# Refining a helical minibinder against a Priestia DNA methyltransferase

The target, a site-specific DNA-methyltransferase (adenine-specific) from Priestia, or possibly one domain of it: MNKQLMTNLVNTLTKYKDGTGEHDRAIFETFLYGVFDEKNRNYTVIQHLPLLAEVLAEKKRVDLVDDITFANHNAAHELDVHLRELKY

The starting binder, a three-helix protein of 94 residues: MSEAEILKEDLKRLVKEFKEKLEEFSKTLEKVKKEGDPEARARAIELYSDLYSIAGKIGMIIVLMEVMGISDEEIKELIEEFVEAYLKLKKAVQ

Co-folded model of the target and the binder:
């Protein structure tokens, strides 16, 4: 991964985050689920996180830094909580 | 196979897998709500976790394809199929 490709990635993520429809939001959300999922290590940005962080800082997209840093999603816990709230 | 062809074949396979597991998840979740079956509850949680892992792989492939300039009509159709299915998943647990 070189800096130009990482810059293209950041521009693409910015487009999806700033998009106003369910389509753009879905792509952004699912990308984030993939960033830190251990099952996704072969497709992952995780090997390039220092370069990603550098480009994000240059573009002053602190919001994307936060989104990626805190993208740890636990779907099993989420559904377990939801079912308990519904008394299942 | 070229890198583009590998990504496109992966996208096809994963979108198909996502849709198939979503159908099983929907049926399993109905069983949880109707019968209160602990095994169905555990299976629904497992399927939900699997669905989000698959969605993560798909989301990363979609973004990677755009970064690499890989697109054709079939890819666009697969992306729309996935987005529609993903939105159904989110609505199923509301």
């Amino acid at each position: 991964m070189n800096k130009q490709l990482m810059t293209n990635l950041v521009n693409t993520l910015t487009k999806y985050k700033d998009g106003t429809g369910e389509h753009d939001r879905a792509i952004f959300e699912t990308f984030l689920y993939g960033v830190f999922d251990e099952k996704n290590r072969n497709y992952t940005v995780i090997q390039h996180l220092p370069l990603l962080a550098e480009v994000l800082a240059e573009k002053k997209r602190v919001d994307l830094v936060d989104d990626i840093t805190f993208a740890n999603h636990n779907a099993a816990h989420e559904l377990d909580v939801h079912l308990r709230e519904l008394k299942y | 196979m070229s890198e583009a062809e590998i990504l496109k074949e992966d996208l096809k396979r994963l979108v198909k897998e996502f849709k198939e597991k979503l159908e099983e998840f929907s049926k399993t979740l109905e069983k949880v709500k109707k019968e209160g079956d602990p095994e169905a509850r555990a299976r629904a949680i497992e399927l939900y976790s699997d669905l989000y892992s698959i969605a993560g792989k798909i989301g990363m492939i979609i973004v990677l394809m755009e970064v690499m300039g890989i697109s054709d009509e079939e890819i666009k159709e697969l992306i729309e199929e996935f987005v529609e299915a993903y939105l159904k998943l989110k609505k199923a647990v509301q």

The site was mostly helical. The binder's second helix lay across it, from target L79 and D80, past T30 and Y33, to N8, T12 and Y16. Its third helix ran beside target E22, H23 and A26.

All structures and binding outcomes here were computed, not measured. Each design was compared with the working design, the best one up to that point.

## V67L

We began at binder V67, which rested against target N8, L9 and T12. Replacing it with leucine was predicted to be neutral. Leucine kept N8 and L9 but lost T12, so the extra carbon apparently bought nothing. Valine stayed.

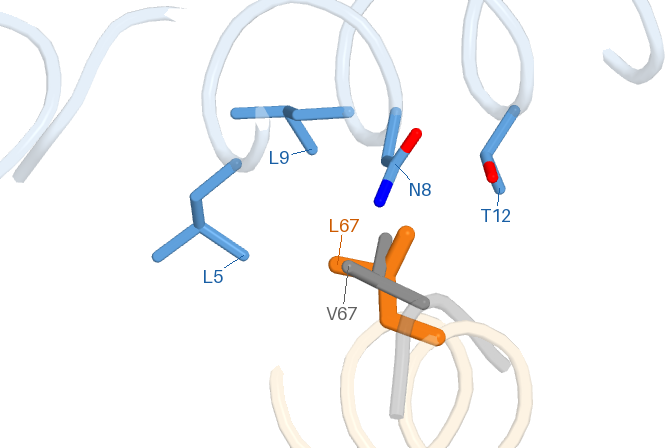
V67L beside target L5, N8, L9 and T12, with the old side chain gray, the new one orange and target residues blue. Each close-up shows one of several predicted models, with close polar atoms joined by dashes; the discussion ignores those that don't recur across predictions.

## R41K and E66D

Binder R41 formed a salt bridge with target D80, hydrogen-bonded to the D80 and Y88 backbones and touched L83. Binder E66 paired with target K15, hydrogen-bonded to Y16 and touched T12. With both replaced, the modelled interaction held level, and neither replacement was kept. Aspartate preserved the K15 and Y16 bonds. Lysine found no steady partner, suggesting that R41's contacts were dispensable here.

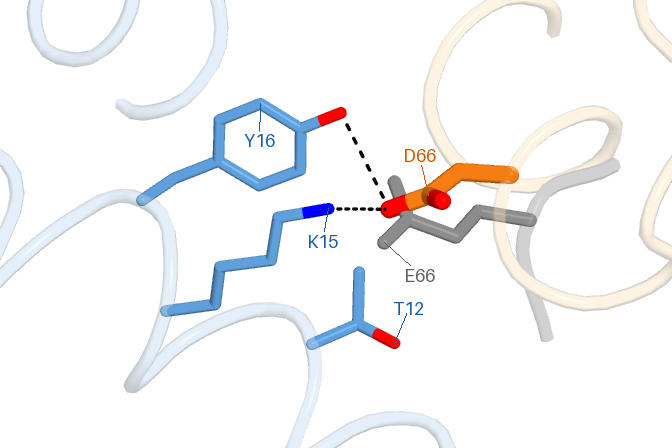
E66D with target T12, K15 and Y16.

## L87H

On the third helix, binder L87 leaned on target E22. Histidine made no appreciable difference to predicted binding and was set aside. It touched the same glutamate without adding a hydrogen bond.

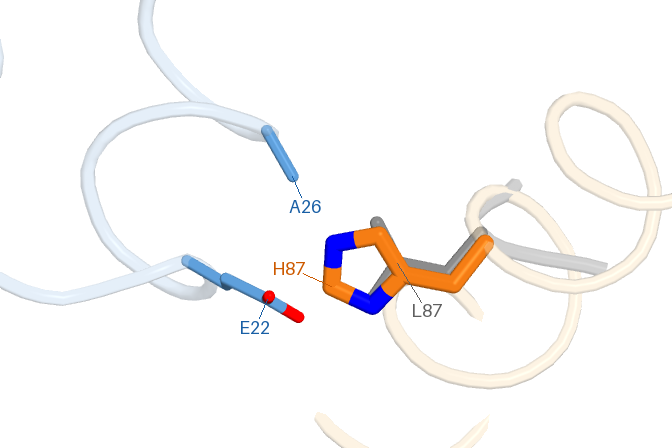
L87H with target E22 and A26.

## K34R and M60Q

Binder K34 had no steady target contact, while M60 nestled among target F31, G34 and T44. The modelled interaction got stronger, and this became the working design.

R34 still made no steady contact. Q60 retained methionine's neighbours, added target Y43 and hydrogen-bonded to the backbones of F31 and V45. Glutamine has similar reach to methionine but ends in an amide, which can satisfy exposed backbone groups. That plausibly explained the gain, although it was never tested alone.

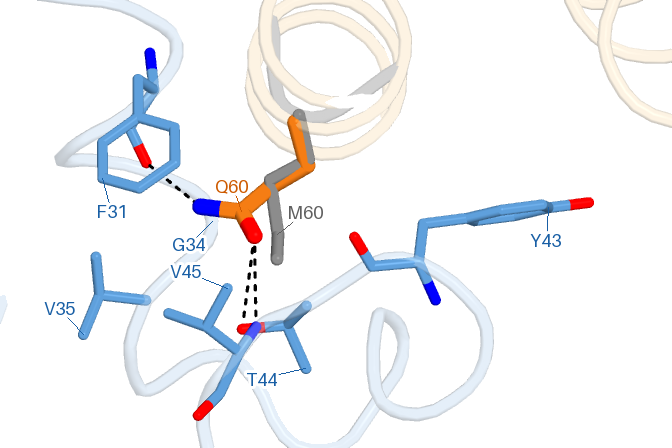
M60Q among target F31, G34, V35, Y43, T44 and V45.

## V67F, E80L and V93T

Binder V67 now touched target N8 and L9, E80 hydrogen-bonded to target H23, and the V93 backbone bonded to target H82. Together, these replacements were predicted to be deleterious and were dropped.

F67 exchanged L9 for L5, L80 lost the hydrogen bond, and T93 kept its bond and packed against H82. Several binder contacts with target Y43 also disappeared. The bulky ring may have shifted the second helix, but the blame could not be assigned.

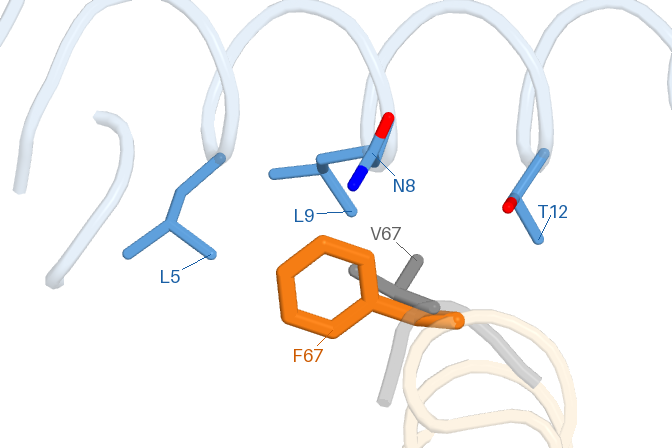
V67F with target L5, N8, L9 and T12.

## K57R

Binder K57 lay along the target loop at K39, N40 and Y43. Arginine left the modelled interaction essentially unchanged, so lysine remained. The new side chain touched only N40, hinting that the other contacts mattered little.

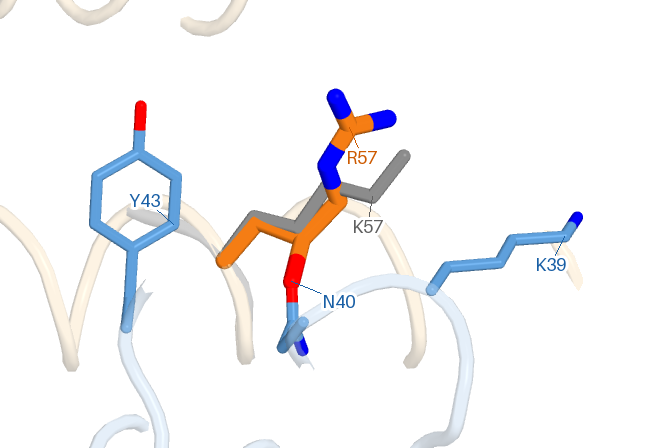
K57R with target K39, N40 and Y43.

## Y52I, K57Q and A92S

Binder Y52 sat against target Y33, H73 and A75, K57 lay along that same loop, and A92 had no steady partner. The combination was predicted to be beneficial, and all three replacements were carried forward.

I52 kept Y33 and A75, Q57 kept K39 and N40, and S92 made no steady contact. Binder Q60 also reached target N40. Perhaps isoleucine fitted more easily, or removing a positive charge beside target K39 helped; this design could not separate those possibilities.

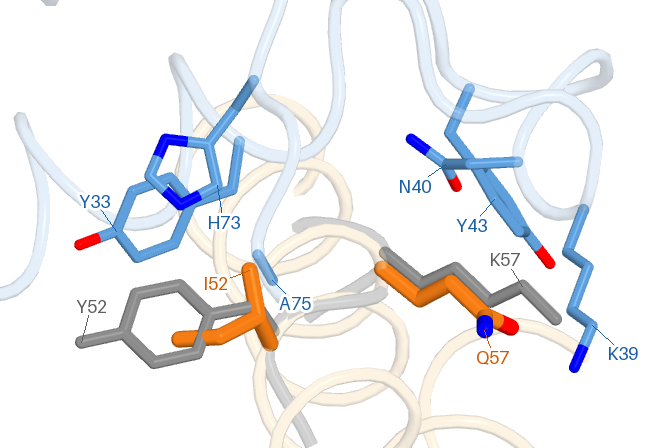
Y52I and K57Q with target Y33, K39, N40, Y43, H73 and A75.

## L87M

We returned to binder L87 and its contact with target E22. Methionine was predicted to be neutral and was not adopted. Like histidine, it simply maintained the contact, suggesting a tolerant position.

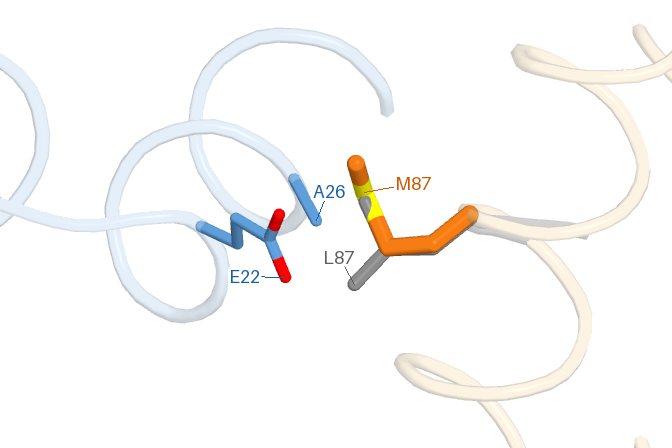
L87M with target E22 and A26.

## R41I, G56S and I61T

Binder R41 engaged target D80, L83 and Y88. G56 only grazed target T30, Y33, G34 and N40, and I61 rested on target Y43. The modelled interaction got weaker, and the working design stood.

I41 and T61 had no steady contacts, S56 met Y33, and packing against target L79 and Y88 was lost elsewhere. Since R41K had been tolerated, the lost salt bridge alone seemed an insufficient explanation. Crowding at 56 or thinner packing on Y43 may have contributed.

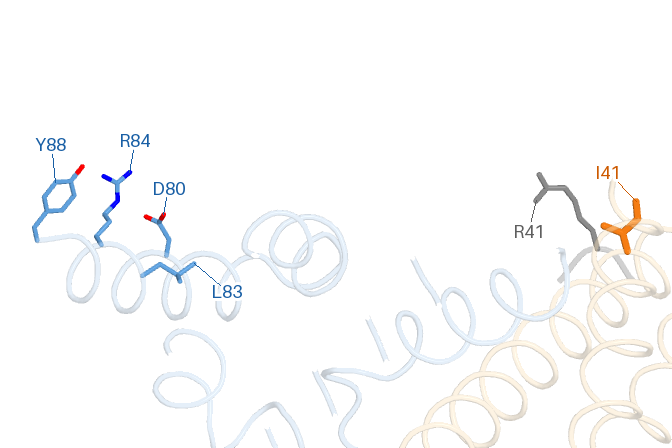
R41I with target D80, L83, R84 and Y88.

## E66Q

Binder E66 still engaged target T12, K15 and Y16. With glutamine, predicted binding was about the same, and glutamate was retained. Q66 touched only T12, so the salt bridge and hydrogen bond appeared nonessential.

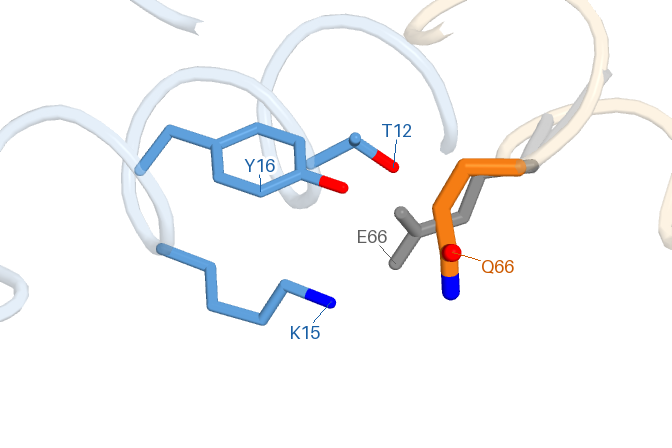
E66Q with target T12, K15 and Y16.

## K33R and A55L

Binder K33 touched target Y88, and the small A55 faced target T30. This pair weakened the modelled interaction and was discarded.

R33 kept Y88, while L55 reached target Y33 as well as T30. However, hydrogen bonds from binder Y48 to target E78 and from binder Y86 to target Y33 vanished. Leucine may have wedged the surfaces apart.

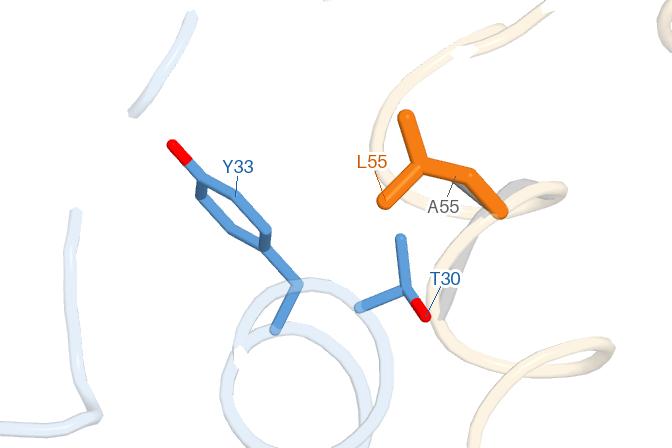
A55L with target T30 and Y33.

## I45R

Binder I45 packed against target A76, L79 and D80. Arginine was predicted to be beneficial and entered the working design.

R45 formed a salt bridge with D80 and lay against L79 and L83. It probably suited this mixed patch because its hydrocarbon stem could cover the leucines while its charged tip met the aspartate. Nearby contacts shifted too: binder L29 reached target H82, R41 and Y48 bonded to the backbones of target L83 and A75 respectively, and packing on target Y88 was lost.

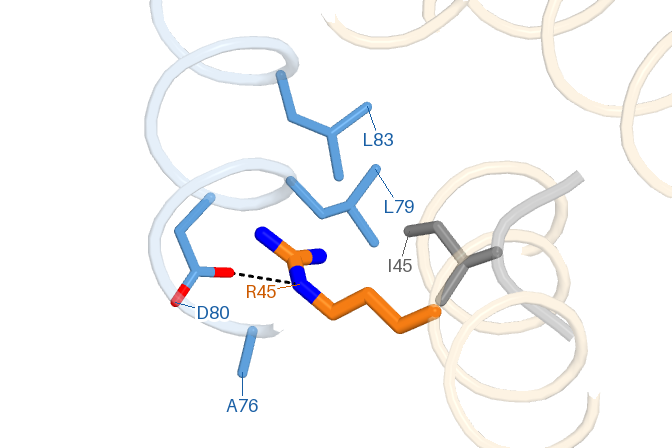
I45R with target A76, L79, D80 and L83.

## R41V, G56T and V67R

Binder R41 now bonded to the target L83 backbone, G56 skimmed target T30, Y33 and G34, and V67 packed against target L5, N8 and L9. The modelled interaction got much weaker, and none of these replacements survived.

V41 and R67 barely reached the target. T56 met Y33, while binder A55 lost target T30. A charge beside the leucines and added bulk at 56 were both plausible causes.

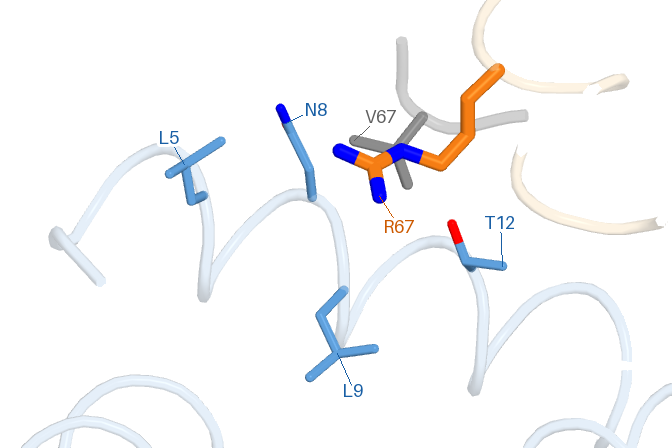
V67R with target L5, N8, L9 and T12.

## E80D, S92P and V93P

Binder E80 bonded to target H23. Near the binder's C-terminus, the S92 backbone bonded to target H82, and V93 touched target E78 and H82. The prediction was strongly deleterious, so the working design stayed.

D80 on the binder scarcely reached H23, and neither proline held a steady contact. Proline lacks a backbone NH and disrupts helices, so the pair may have distorted the end of the third helix.

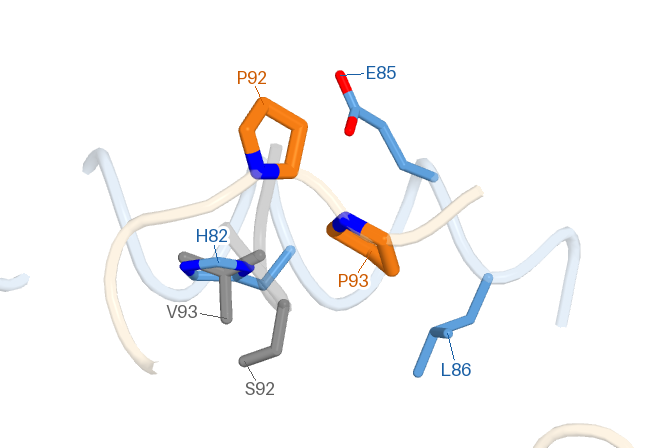
V93P and S92P near target H82, E85 and L86, with the old binder laid onto the new pose.

## A55I

Binder A55, against target T30, was next replaced alone. The modelled interaction became far weaker, and alanine was kept.

I55 touched T30 and Y33, but contacts with target T44, H82 and L83 were lost elsewhere. As with leucine, a larger side chain seemed to gain local contact at the expense of the overall fit.

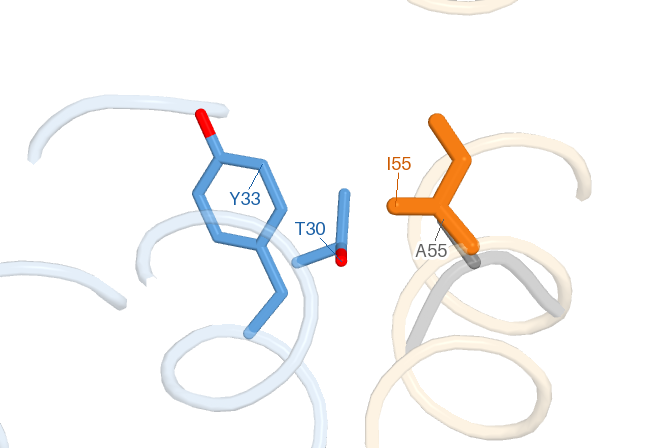
A55I with target T30 and Y33.

## E66K

This replacement reversed the charge of binder E66, the partner of target K15 and Y16. It was predicted to be deleterious and was rejected. K66 touched only target T12. Glutamine had lost the same bonds without penalty, so repulsion from K15 was the likelier cause.

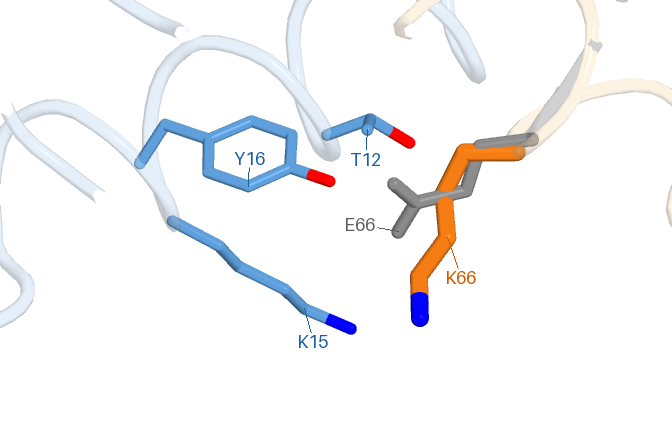
E66K with target T12, K15 and Y16.

## K33R and E80K

Binder K33 now lay against target L86, and E80 still bonded to target H23. The pair was predicted to be neutral and was not kept.

R33 retained L86 and added a hydrogen bond to target H82, while K80 had no steady contact. Unless these effects cancelled, neither position was decisive. That pointed toward A55L, and away from the E80 replacements, in the earlier combinations that lost ground.

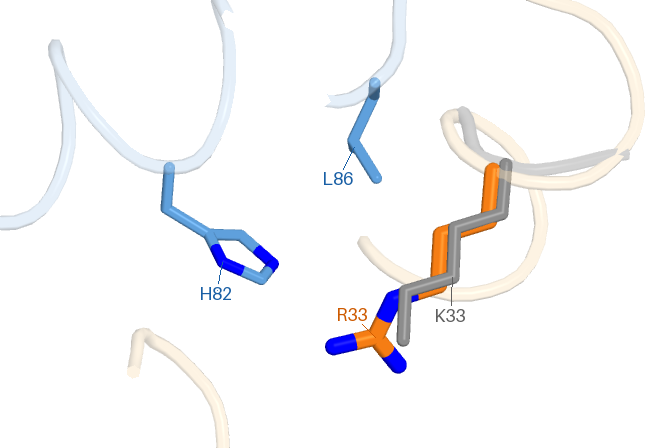
K33R with target H82 and L86.

## What this target wants from a binder

The best design overall carried K34R, I45R, Y52I, K57Q, M60Q and A92S. Its interface was confidently modelled, and its predicted binding was far stronger than that of the starting binder.

Its sequence: MSEAEILKEDLKRLVKEFKEKLEEFSKTLEKVKREGDPEARARARELYSDLISIAGQIGQIIVLMEVMGISDEEIKELIEEFVEAYLKLKKSVQ

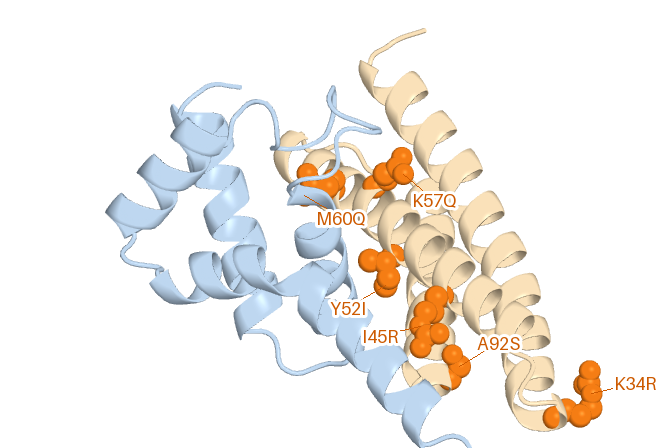
The final complex, with the target pale blue, the binder pale orange and side chains that differ from the start as orange spheres.

The predictions favor a close-fitting second helix. At binder position 45, they favor arginine spanning target L79, L83 and D80. At 60, glutamine's bonds to the target F31 and V45 backbones appear useful, and I52 against target Y33 and A75 and Q57 beside N40 also fit, though these three arrived in combinations. Binder Y48 and Y86, never varied, supply aromatic packing and hydrogen bonds around target A75 and Y33.

They also favor alanine at 55, probably glycine at 56, valine or leucine at 67 near target L9, and an acidic or neutral residue at 66 beside target K15. Binder positions 33, 80 and 87 look more forgiving. The modelled outcomes argue against bulk facing target T30 and Y33 and a positive charge at 66, and, less certainly, against aromatic or charged residues at 67 and prolines at 92 and 93.